Engineer: The target is a putative amidase domain-containing protein, and the site is mostly loops, with aromatic and aliphatic side chains beside polar groups. How does a nanobody cover the greasy parts while satisfying the polar ones?

The target sequence is: MLTEYPLDPTSAVSYARRWAFGRNPAYYDFDPIGGDCTNFISQCIFAAGAVMNFTPDIGWYYISLNDRAAAWTGVEYFARFILTNTGAGPFGRLISSRELRTGDVVQLGNSQRFYHTLLVIGRQSGEVLVAAHSRNVFGAKLSDYSFTQLRCLRIDSARRYT

The starting nanobody is: QVQLVETGGGLVQAGGSLRLSCAASGRPLSRYLVAWFRQAPGTEREFVALILPQGRTHYADSVKGRFVISRDNDKNMAYLQMNSLKSEDTAIYYCGAVDEDAAGPIGALRKKFYWGQGTQVTVSS

Folding the sequences together gives this model.
């Protein structure tokens, strides 16, 4: 039986604080081969209490460098999984940038594609603060980034079999 | 709690074959990831092979092409077929299982597995 449960944004932020300026050795460092940004955010969502979805091709999982889902490491694949997932693992919805709060995920884009995935860790003096890899940041202002498109995802729930 | 018992170890000549069995009780294996790890004297426990509930497999580079992991959920069993054995394969082999919901990267799974007692494999030259 597939049961919904809330994720813990405090655990996601704690994970981001621990690893923003390093690399968790349980995971491959993707910086040399395309960037680590979505891999890092997936780790944060996993730390928030999500379970993996092992559906071939369209799931969300990481076993090893050579056995991982595209949604675990890829910007567009991550968003597609989150927005369409009816099975096990995290799921979410689009929100406006005005609604951003701790634990939300933002993705930056240009006129052609989305290319960066970041975790919202809070607000300070009205500024949305983020954590990310490749550039490694914890507490950077979202407003300091240059982009022409923004996609905001609220990922506050996951599903697991009970 | 799932309980695991490994059998099938023993002494075998280099180039030979051996089949290890992992019998589970207490819980059905059908939703568990099952793995084999091994430990030689003076070393840490090393990943060998993993099989997901859906049947997908993953192998350490050192055994790829020589070892085959499989499962029989009806019998609540998992197996490791070891072919073309080398002296470097000498170790205690452990069967481990972890619920799919607790699954994670291979490097972090060691701490999450329920482990059997192990079975000794000795490859003589």
């Amino acid at each position: 039986m597939l049961t919904e449960y809330p994720l813990d944004p405090t655990s996601a932020v704690s994970y981001a604080r621990r690893w923003a300026f390093g690399r968790n050795p349980a995971y491959y460092d993707f910086d040399p081969i395309g960037g680590d940004c979505t891999n890092f955010i997936s780790q944060c969502i996993f730390a928030a209490g999500a379970v993996m979805n092992f559906t071939p091709d369209i799931g969300w999982y990481y076993i090893s460098l050579n056995d991982r889902a595209a949604a675990w490491t890829g910007v567009e694949y991550f968003a597609r999984f989150i927005l369409t997932n009816t099975g096990a693992g995290p799921f979410g919805r689009l929100i406006s940038s005005r609604e951003l709060r701790t634990g939300d995920v933002v993705q930056l884009g240009n006129s052609q594609r989305f290319y960066h995935t970041l975790l919202v860790i809070g607000r300070q003096s009205g500024e949305v603060l983020v954590a990310a890899h490749s550039r490694n940041v914890f507490g950077a202002k979202l407003s300091d980034y240059s982009f022409t498109q923004l996609r905001c995802l609220r990922i506050d729930s996951a599903r697991r079999y009970t | 709690q799932v309980q695991l018992v490994e059998t099938g170890g023993g002494l075998v000549q280099a180039g030979g074959s051996l089949r290890l069995s992992c019998a589970a009780s207490g819980r059905p294996l059908s939703r568990y990831l099952v793995a084999w790890f091994r430990q030689a004297p003076g070393t840490e426990r090393e990943f060998v092979a993993l099989i997901l509930p859906q049947g997908r497999t993953h192998y350490a580079d050192s055994v790829k092409g020589r070892f085959v992991i499989s499962r029989d959920n009806d019998k609540n069993m998992a197996y490791l077929q070891m072919n073309s054995l080398k002296s470097e394969d000498t170790a205690i082999y452990y069967c481990g299982a972890v619920d799919e919901d607790a699954a994670g990267p291979i490097g972090a799974l060691r701490k999450k597995f329920y482990w059997g007692q192990g079975t000794q494999v000795t490859v003589s030259s």

Analyst: That depends on the side chain at each position. Every structure and every verdict on binding here is computed, not measured. Numbering runs sequentially along each chain, without an antibody scheme.

Engineer: Binder R31, in CDR1, rests against target Y161. What does R31→W do to affinity?

Analyst: It sharply lowers predicted affinity, and no reliable binding arrangement emerges. Arginine can lay its flexible, charged side chain against an aromatic ring, which rigid tryptophan may be unable to mimic.

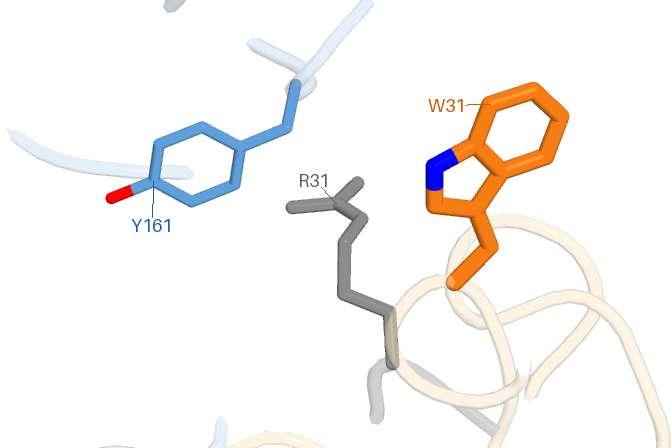
Binder R31→W beside target Y161, with the old side chain gray, the new one orange and target residues blue. Here and below, any dashes link polar atoms that lie close in one sampled model; the text goes by what most predictions agree on, which may be fewer bonds.

Engineer: Binder G104, in CDR3, grazes target F46, M52, Y62 and I63. Would G104→H compromise the hold?

Analyst: Yes, severely in the prediction, with no convincing placement of the binder. Histidine may not fit among those four neighbours, or the loop may need glycine's backbone freedom.

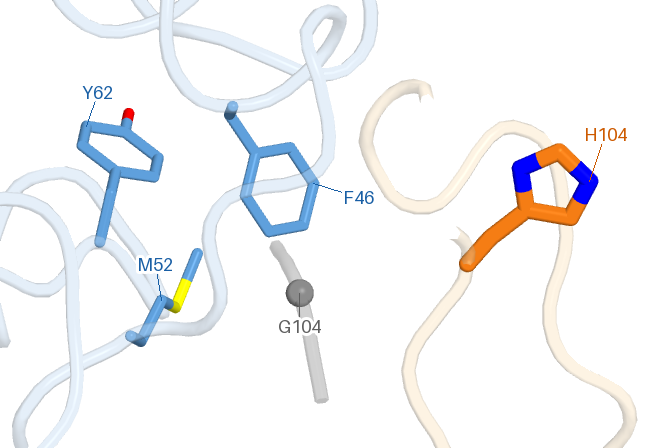
Binder G104→H, overlaid on the earlier pose, with target F46, M52 and Y62.

Engineer: Binder L50, in CDR2, just reaches target I63. Would L50→F make the binder better?

Analyst: Probably not; it looks far worse, and the modelled complex becomes uncertain. A light contact need not mean spare room, and the ring may crowd its surroundings.

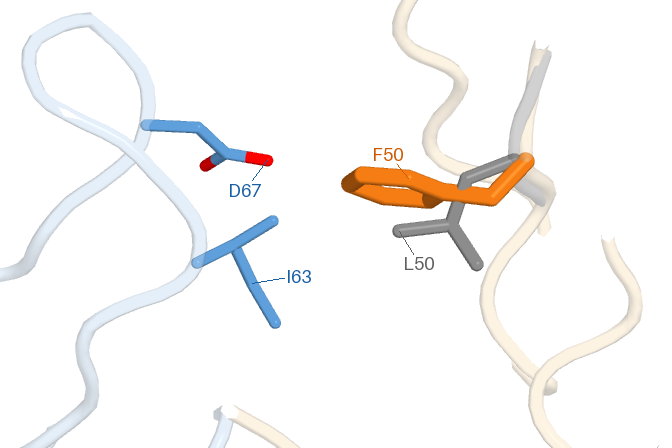
Binder L50→F, overlaid on the earlier pose, with target I63 and D67.

Engineer: Binder L33, in CDR1, also brushes target I63. What happens to affinity with L33→F?

Analyst: Predicted affinity rises, and this becomes the working design. The new ring packs against target F54, although binder L52 loses its contact there and binder R56 loses a hydrogen bond to target Y61. Pairing the two aromatic rings seems to outweigh those losses.

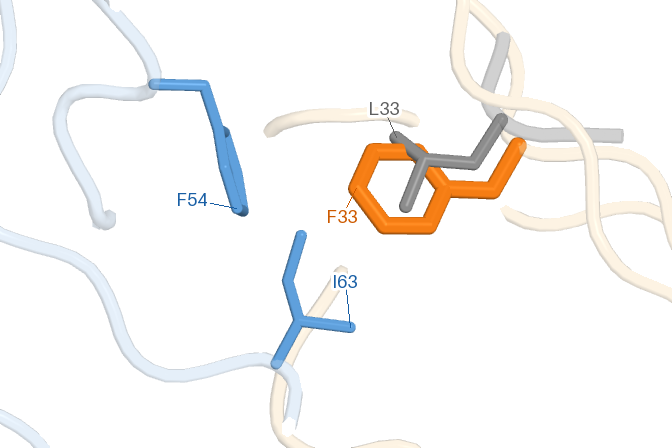
Binder L33→F with target F54 and I63.

Engineer: Binder R31 still lies against target Y161. How does R31→Q affect affinity?

Analyst: It falls steeply in the prediction, leaving no dependable pose. Glutamine is flexible and polar, but shorter and neutral, so arginine's reach or charge may matter.

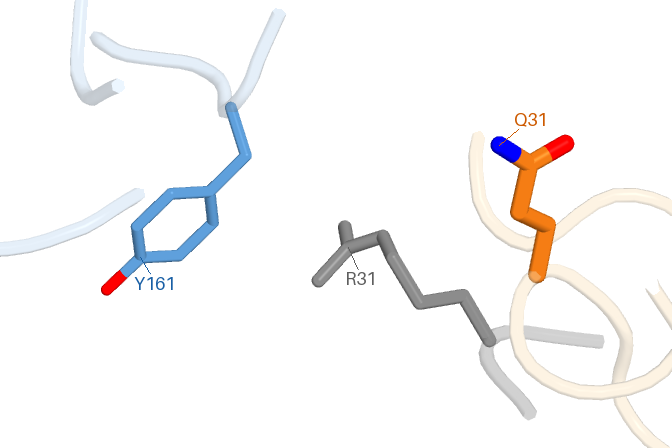
Binder R31→Q beside target Y161.

Engineer: Binder R56, in CDR2, forms a salt bridge with target D67. Would R56→W weaken the grip?

Analyst: Yes, a large loss is predicted, and the binder has no clear placement. Tryptophan offers a broad surface but cannot replace arginine's pairing with a carboxylate, which may be part of the cost.

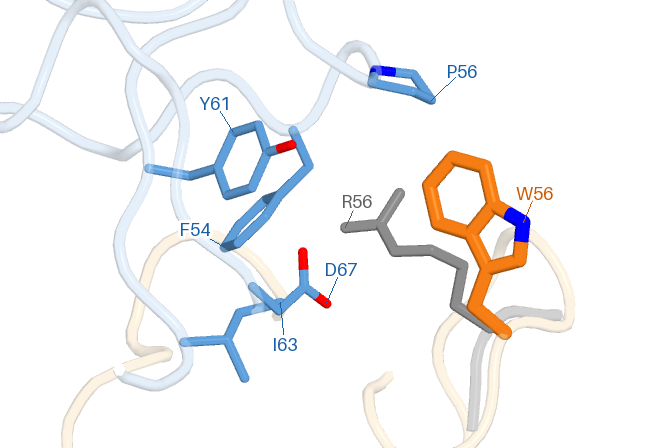
Binder R56→W, overlaid on the earlier pose, with target F54, P56, Y61, I63 and D67.

Engineer: Would R31→A, trimming the binder side chain that meets target Y161, be an improvement?

Analyst: Probably not; predicted binding is much poorer, without a trustworthy pose. Alanine is unlikely to crowd anything, which suggests that arginine actively contributes here.

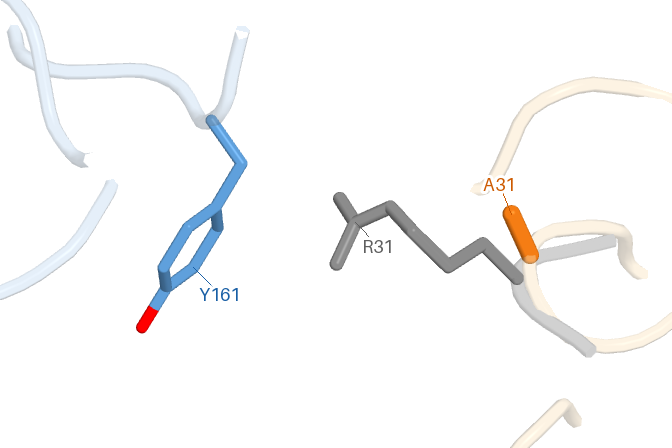
Binder R31→A, overlaid on the earlier pose, beside target Y161.

Engineer: And what does R31→Y do to affinity, putting a tyrosine where the binder's arginine touches target Y161?

Analyst: It greatly reduces the expected affinity, again with no settled arrangement. Aromatic, neutral polar and small replacements all fare badly, so arginine's combination of length and positive charge is probably what counts.

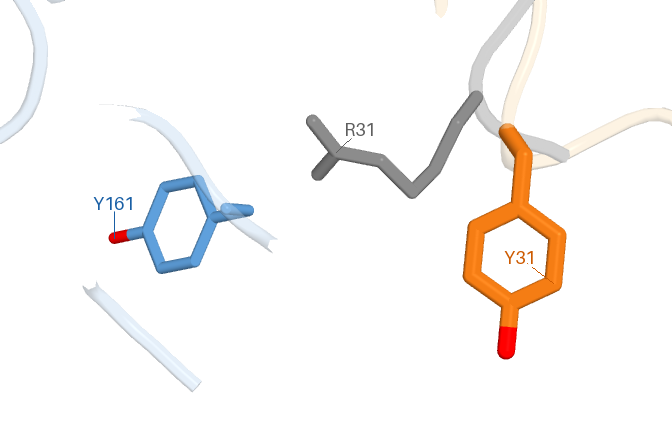
Binder R31→Y beside target Y161.

Engineer: Back at the salt bridge between binder R56 and target D67, what does R56→K do to affinity?

Analyst: It lowers predicted affinity drastically, and the pose becomes unreliable. Lysine keeps the charge, so charge alone seems insufficient. Arginine's flat guanidinium group can donate several hydrogen bonds at once, in a geometry neither lysine nor tryptophan offers.

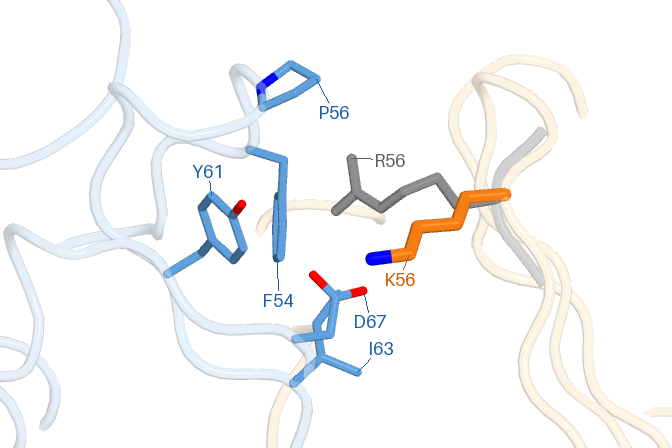
Binder R56→K, overlaid on the earlier pose, with target F54, P56, Y61, I63 and D67.

Engineer: Binder D101, in CDR3, sits against target V51. Would D101→N compromise the hold?

Analyst: Unlikely; the hold is predicted to tighten, and the change joins F33 in the working design. Asparagine keeps the V51 contact and adds a hydrogen bond to the backbone of target Y161. The likely advantage is an amide of nearly the same size that can donate a hydrogen bond and brings no charge against valine.

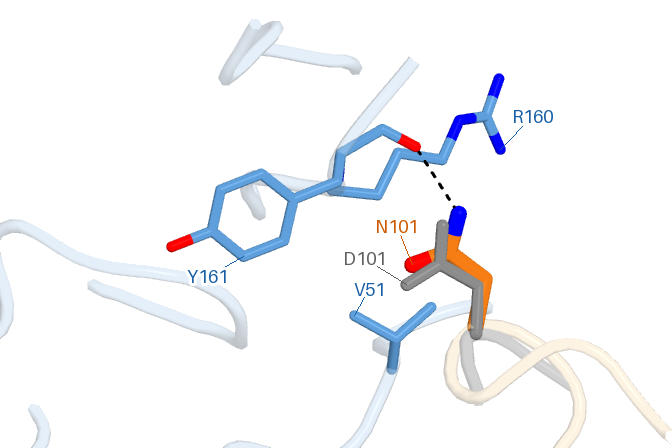
Binder D101→N with target V51, R160 and Y161.

Engineer: Binder Q54, in CDR2, only skims target F54. Would Q54→D make the binder better?

Analyst: Probably, yes; predicted binding improves, so the working design takes it. The aspartate itself only grazes target F54 and P56. However, binder R56 gains a hydrogen bond to the backbone of target F54 and recovers the one to target Y61. The benefit may be indirect, with aspartate helping to position that arginine.

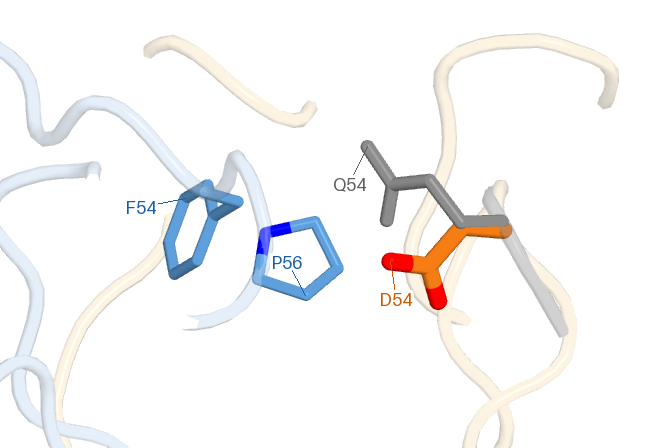
Binder Q54→D with target F54 and P56.

Engineer: Binder F33 packs against target F54. What becomes of affinity with F33→Y?

Analyst: It drops a long way in the prediction. Tyrosine still meets target F54, but binder E100 loses its contact with that ring. The added hydroxyl may disturb a close fit that phenylalanine fills better than leucine.

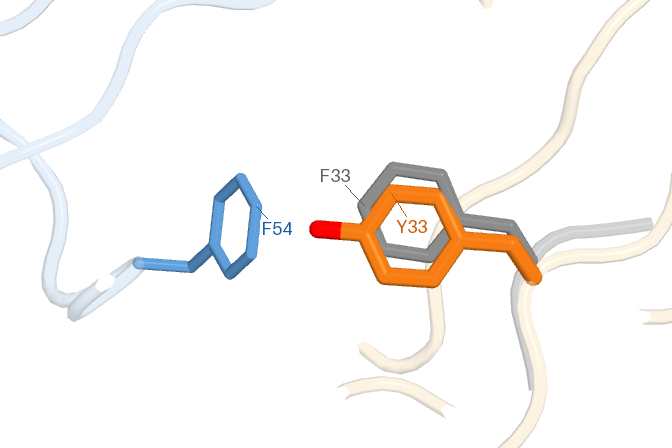
Binder F33→Y beside target F54.

Engineer: Binder P105, in CDR3, nestles against target A26, Y27 and Y62. What does P105→I do to affinity?

Analyst: It lowers the computed affinity substantially. Isoleucine keeps all three contacts and even adds a hydrogen bond between its backbone and that of target Y62, so the contacts don't explain the loss. Proline's ring may be needed to hold the loop in shape.

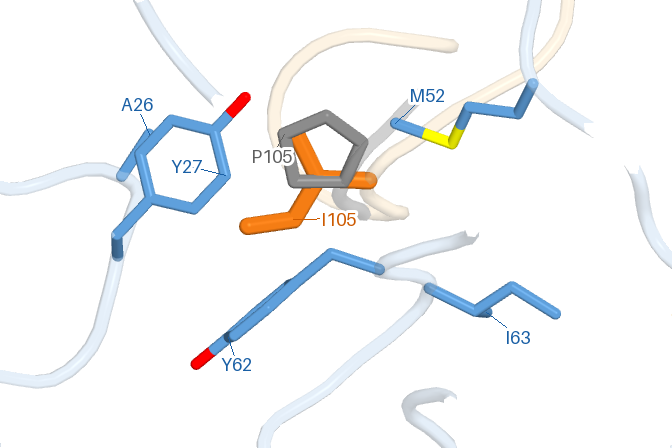
Binder P105→I with target A26, Y27, M52, Y62 and I63.

Engineer: Binder H58, in CDR2, initially hydrogen-bonds to target S64. In the working design it packs against target I63 and D67 and hydrogen-bonds to D67. Would H58→K loosen the hold?

Analyst: Yes, it is predicted to weaken. Lysine hydrogen-bonds to target S64 but gives up those I63 and D67 contacts. A compact ring that both packs and bonds apparently serves better than a flexible positive charge, even near an aspartate.

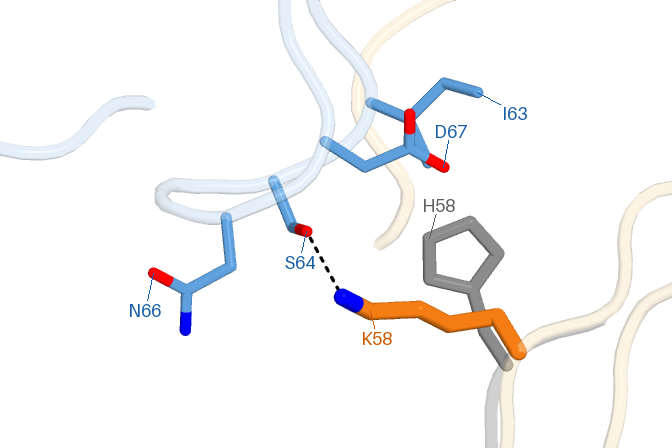
Binder H58→K with target I63, S64, N66 and D67.

Engineer: Binder N101 touches target V51 and bonds to the backbone of target Y161. Would N101→E improve the binder?

Analyst: Probably not; it looks much worse in the prediction. Glutamate lies against target Y161, losing both the V51 contact and the hydrogen bond. It is longer, restores the negative charge and lacks the amide's donor, any of which could hurt.

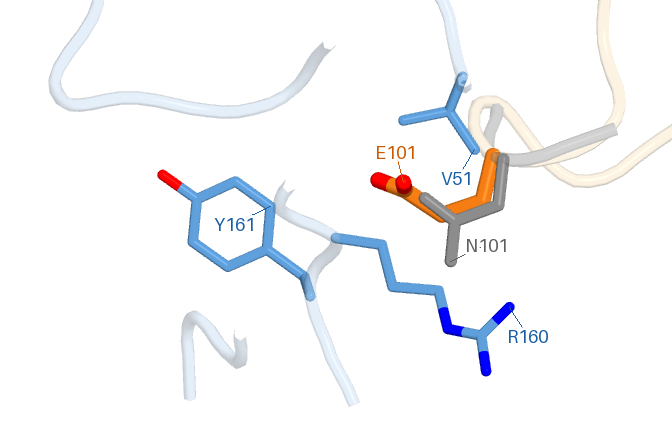
Binder N101→E with target V51, R160 and Y161.

Engineer: Binder A103, in CDR3, packs against target F54. What does A103→V mean for affinity?

Analyst: A large predicted reduction. Valine still touches target F54, but binder R31 comes away from target Y161. The branched side chain may shift the binder enough to spoil a contact elsewhere.

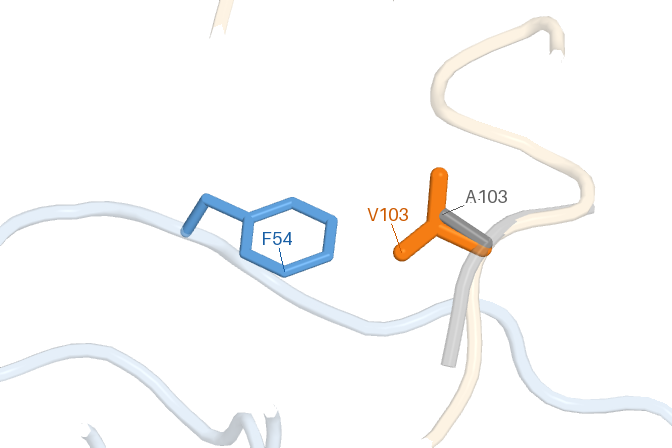
Binder A103→V beside target F54.

Engineer: Binder L52, in CDR2, now rests on target I63. How does L52→N affect affinity?

Analyst: It is predicted to fall sharply. Asparagine hydrogen-bonds to target D67 and binder F33 picks up a contact with target I63, but binder R56 loses its bond to the backbone of target F54. The new polar contact seems a poor trade for leucine's hydrophobic packing.

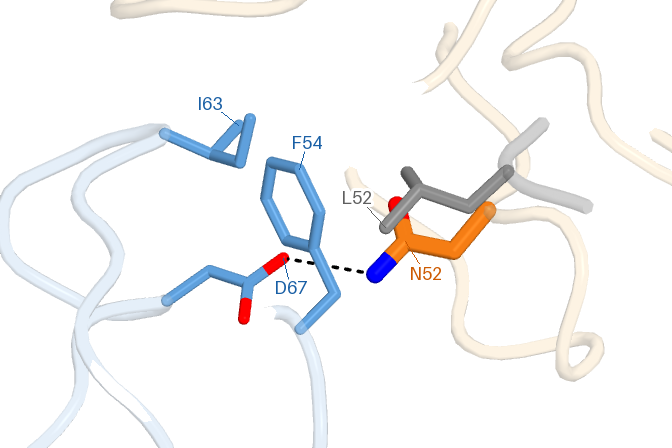
Binder L52→N with target F54, I63 and D67.

Engineer: Would N101→W, replacing the binder amide that meets target V51 and the Y161 backbone, compromise the hold?

Analyst: Yes, heavily, according to the prediction. Tryptophan packs against target Y161, but the V51 contact and the hydrogen bond disappear, and binder R31 no longer touches Y161. As with glutamate, a larger side chain seems unable to sit where asparagine does.

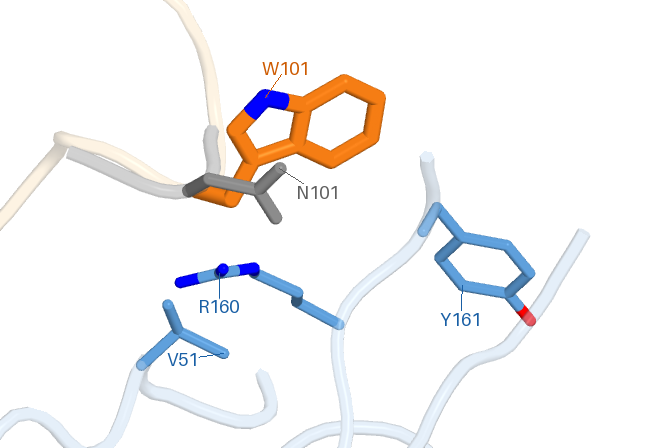
Binder N101→W with target V51, R160 and Y161.

Engineer: Which design comes out best overall?

Analyst: The one carrying L33→F, Q54→D and D101→N. Its predicted binding is far better than the starting nanobody's, and its interface is modelled with confidence.

Its sequence is: QVQLVETGGGLVQAGGSLRLSCAASGRPLSRYFVAWFRQAPGTEREFVALILPDGRTHYADSVKGRFVISRDNDKNMAYLQMNSLKSEDTAIYYCGAVDENAAGPIGALRKKFYWGQGTQVTVSS

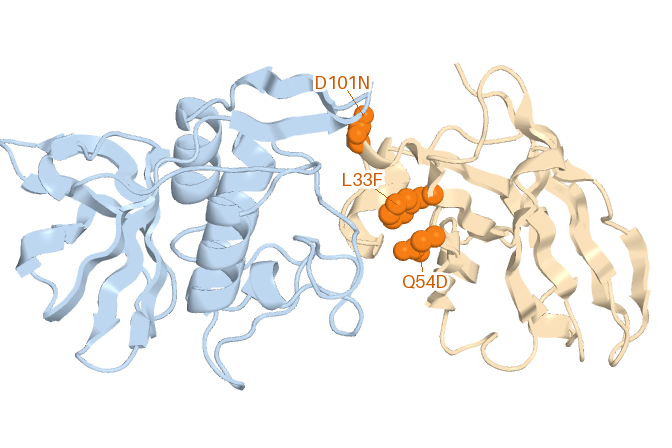
The whole final complex, with the target pale blue, the binder pale orange and side chains that differ from the start as orange spheres.

Engineer: So what does this target want from a binder?

Analyst: The predictions favor close nonpolar packing around target F54 and I63. Binder F33, A103 and E100 surround F54, with phenylalanine preferred at 33 and small alanine at 103. Binder L52 and I106 cover I63, and I106 also pairs with it backbone to backbone, although neither E100 nor I106 is varied here. In CDR3, they favor glycine at 104 and proline at 105, the latter against target A26, Y27 and Y62.

On the polar side, they favor binder R56 bridging target D67, Y61 and the F54 backbone, with aspartate nearby at binder position 54 and histidine at 58. Target Y161 is best met by binder R31 against it and the short, neutral amide of binder N101 at its backbone.

They disfavor replacing either arginine, even with lysine at 56, adding bulk at binder positions 50, 101, 103 or 104, putting a hydroxyl on F33, and making L52 polar. A new hydrogen bond is no guarantee of better predicted binding when it costs existing packing or loop shape.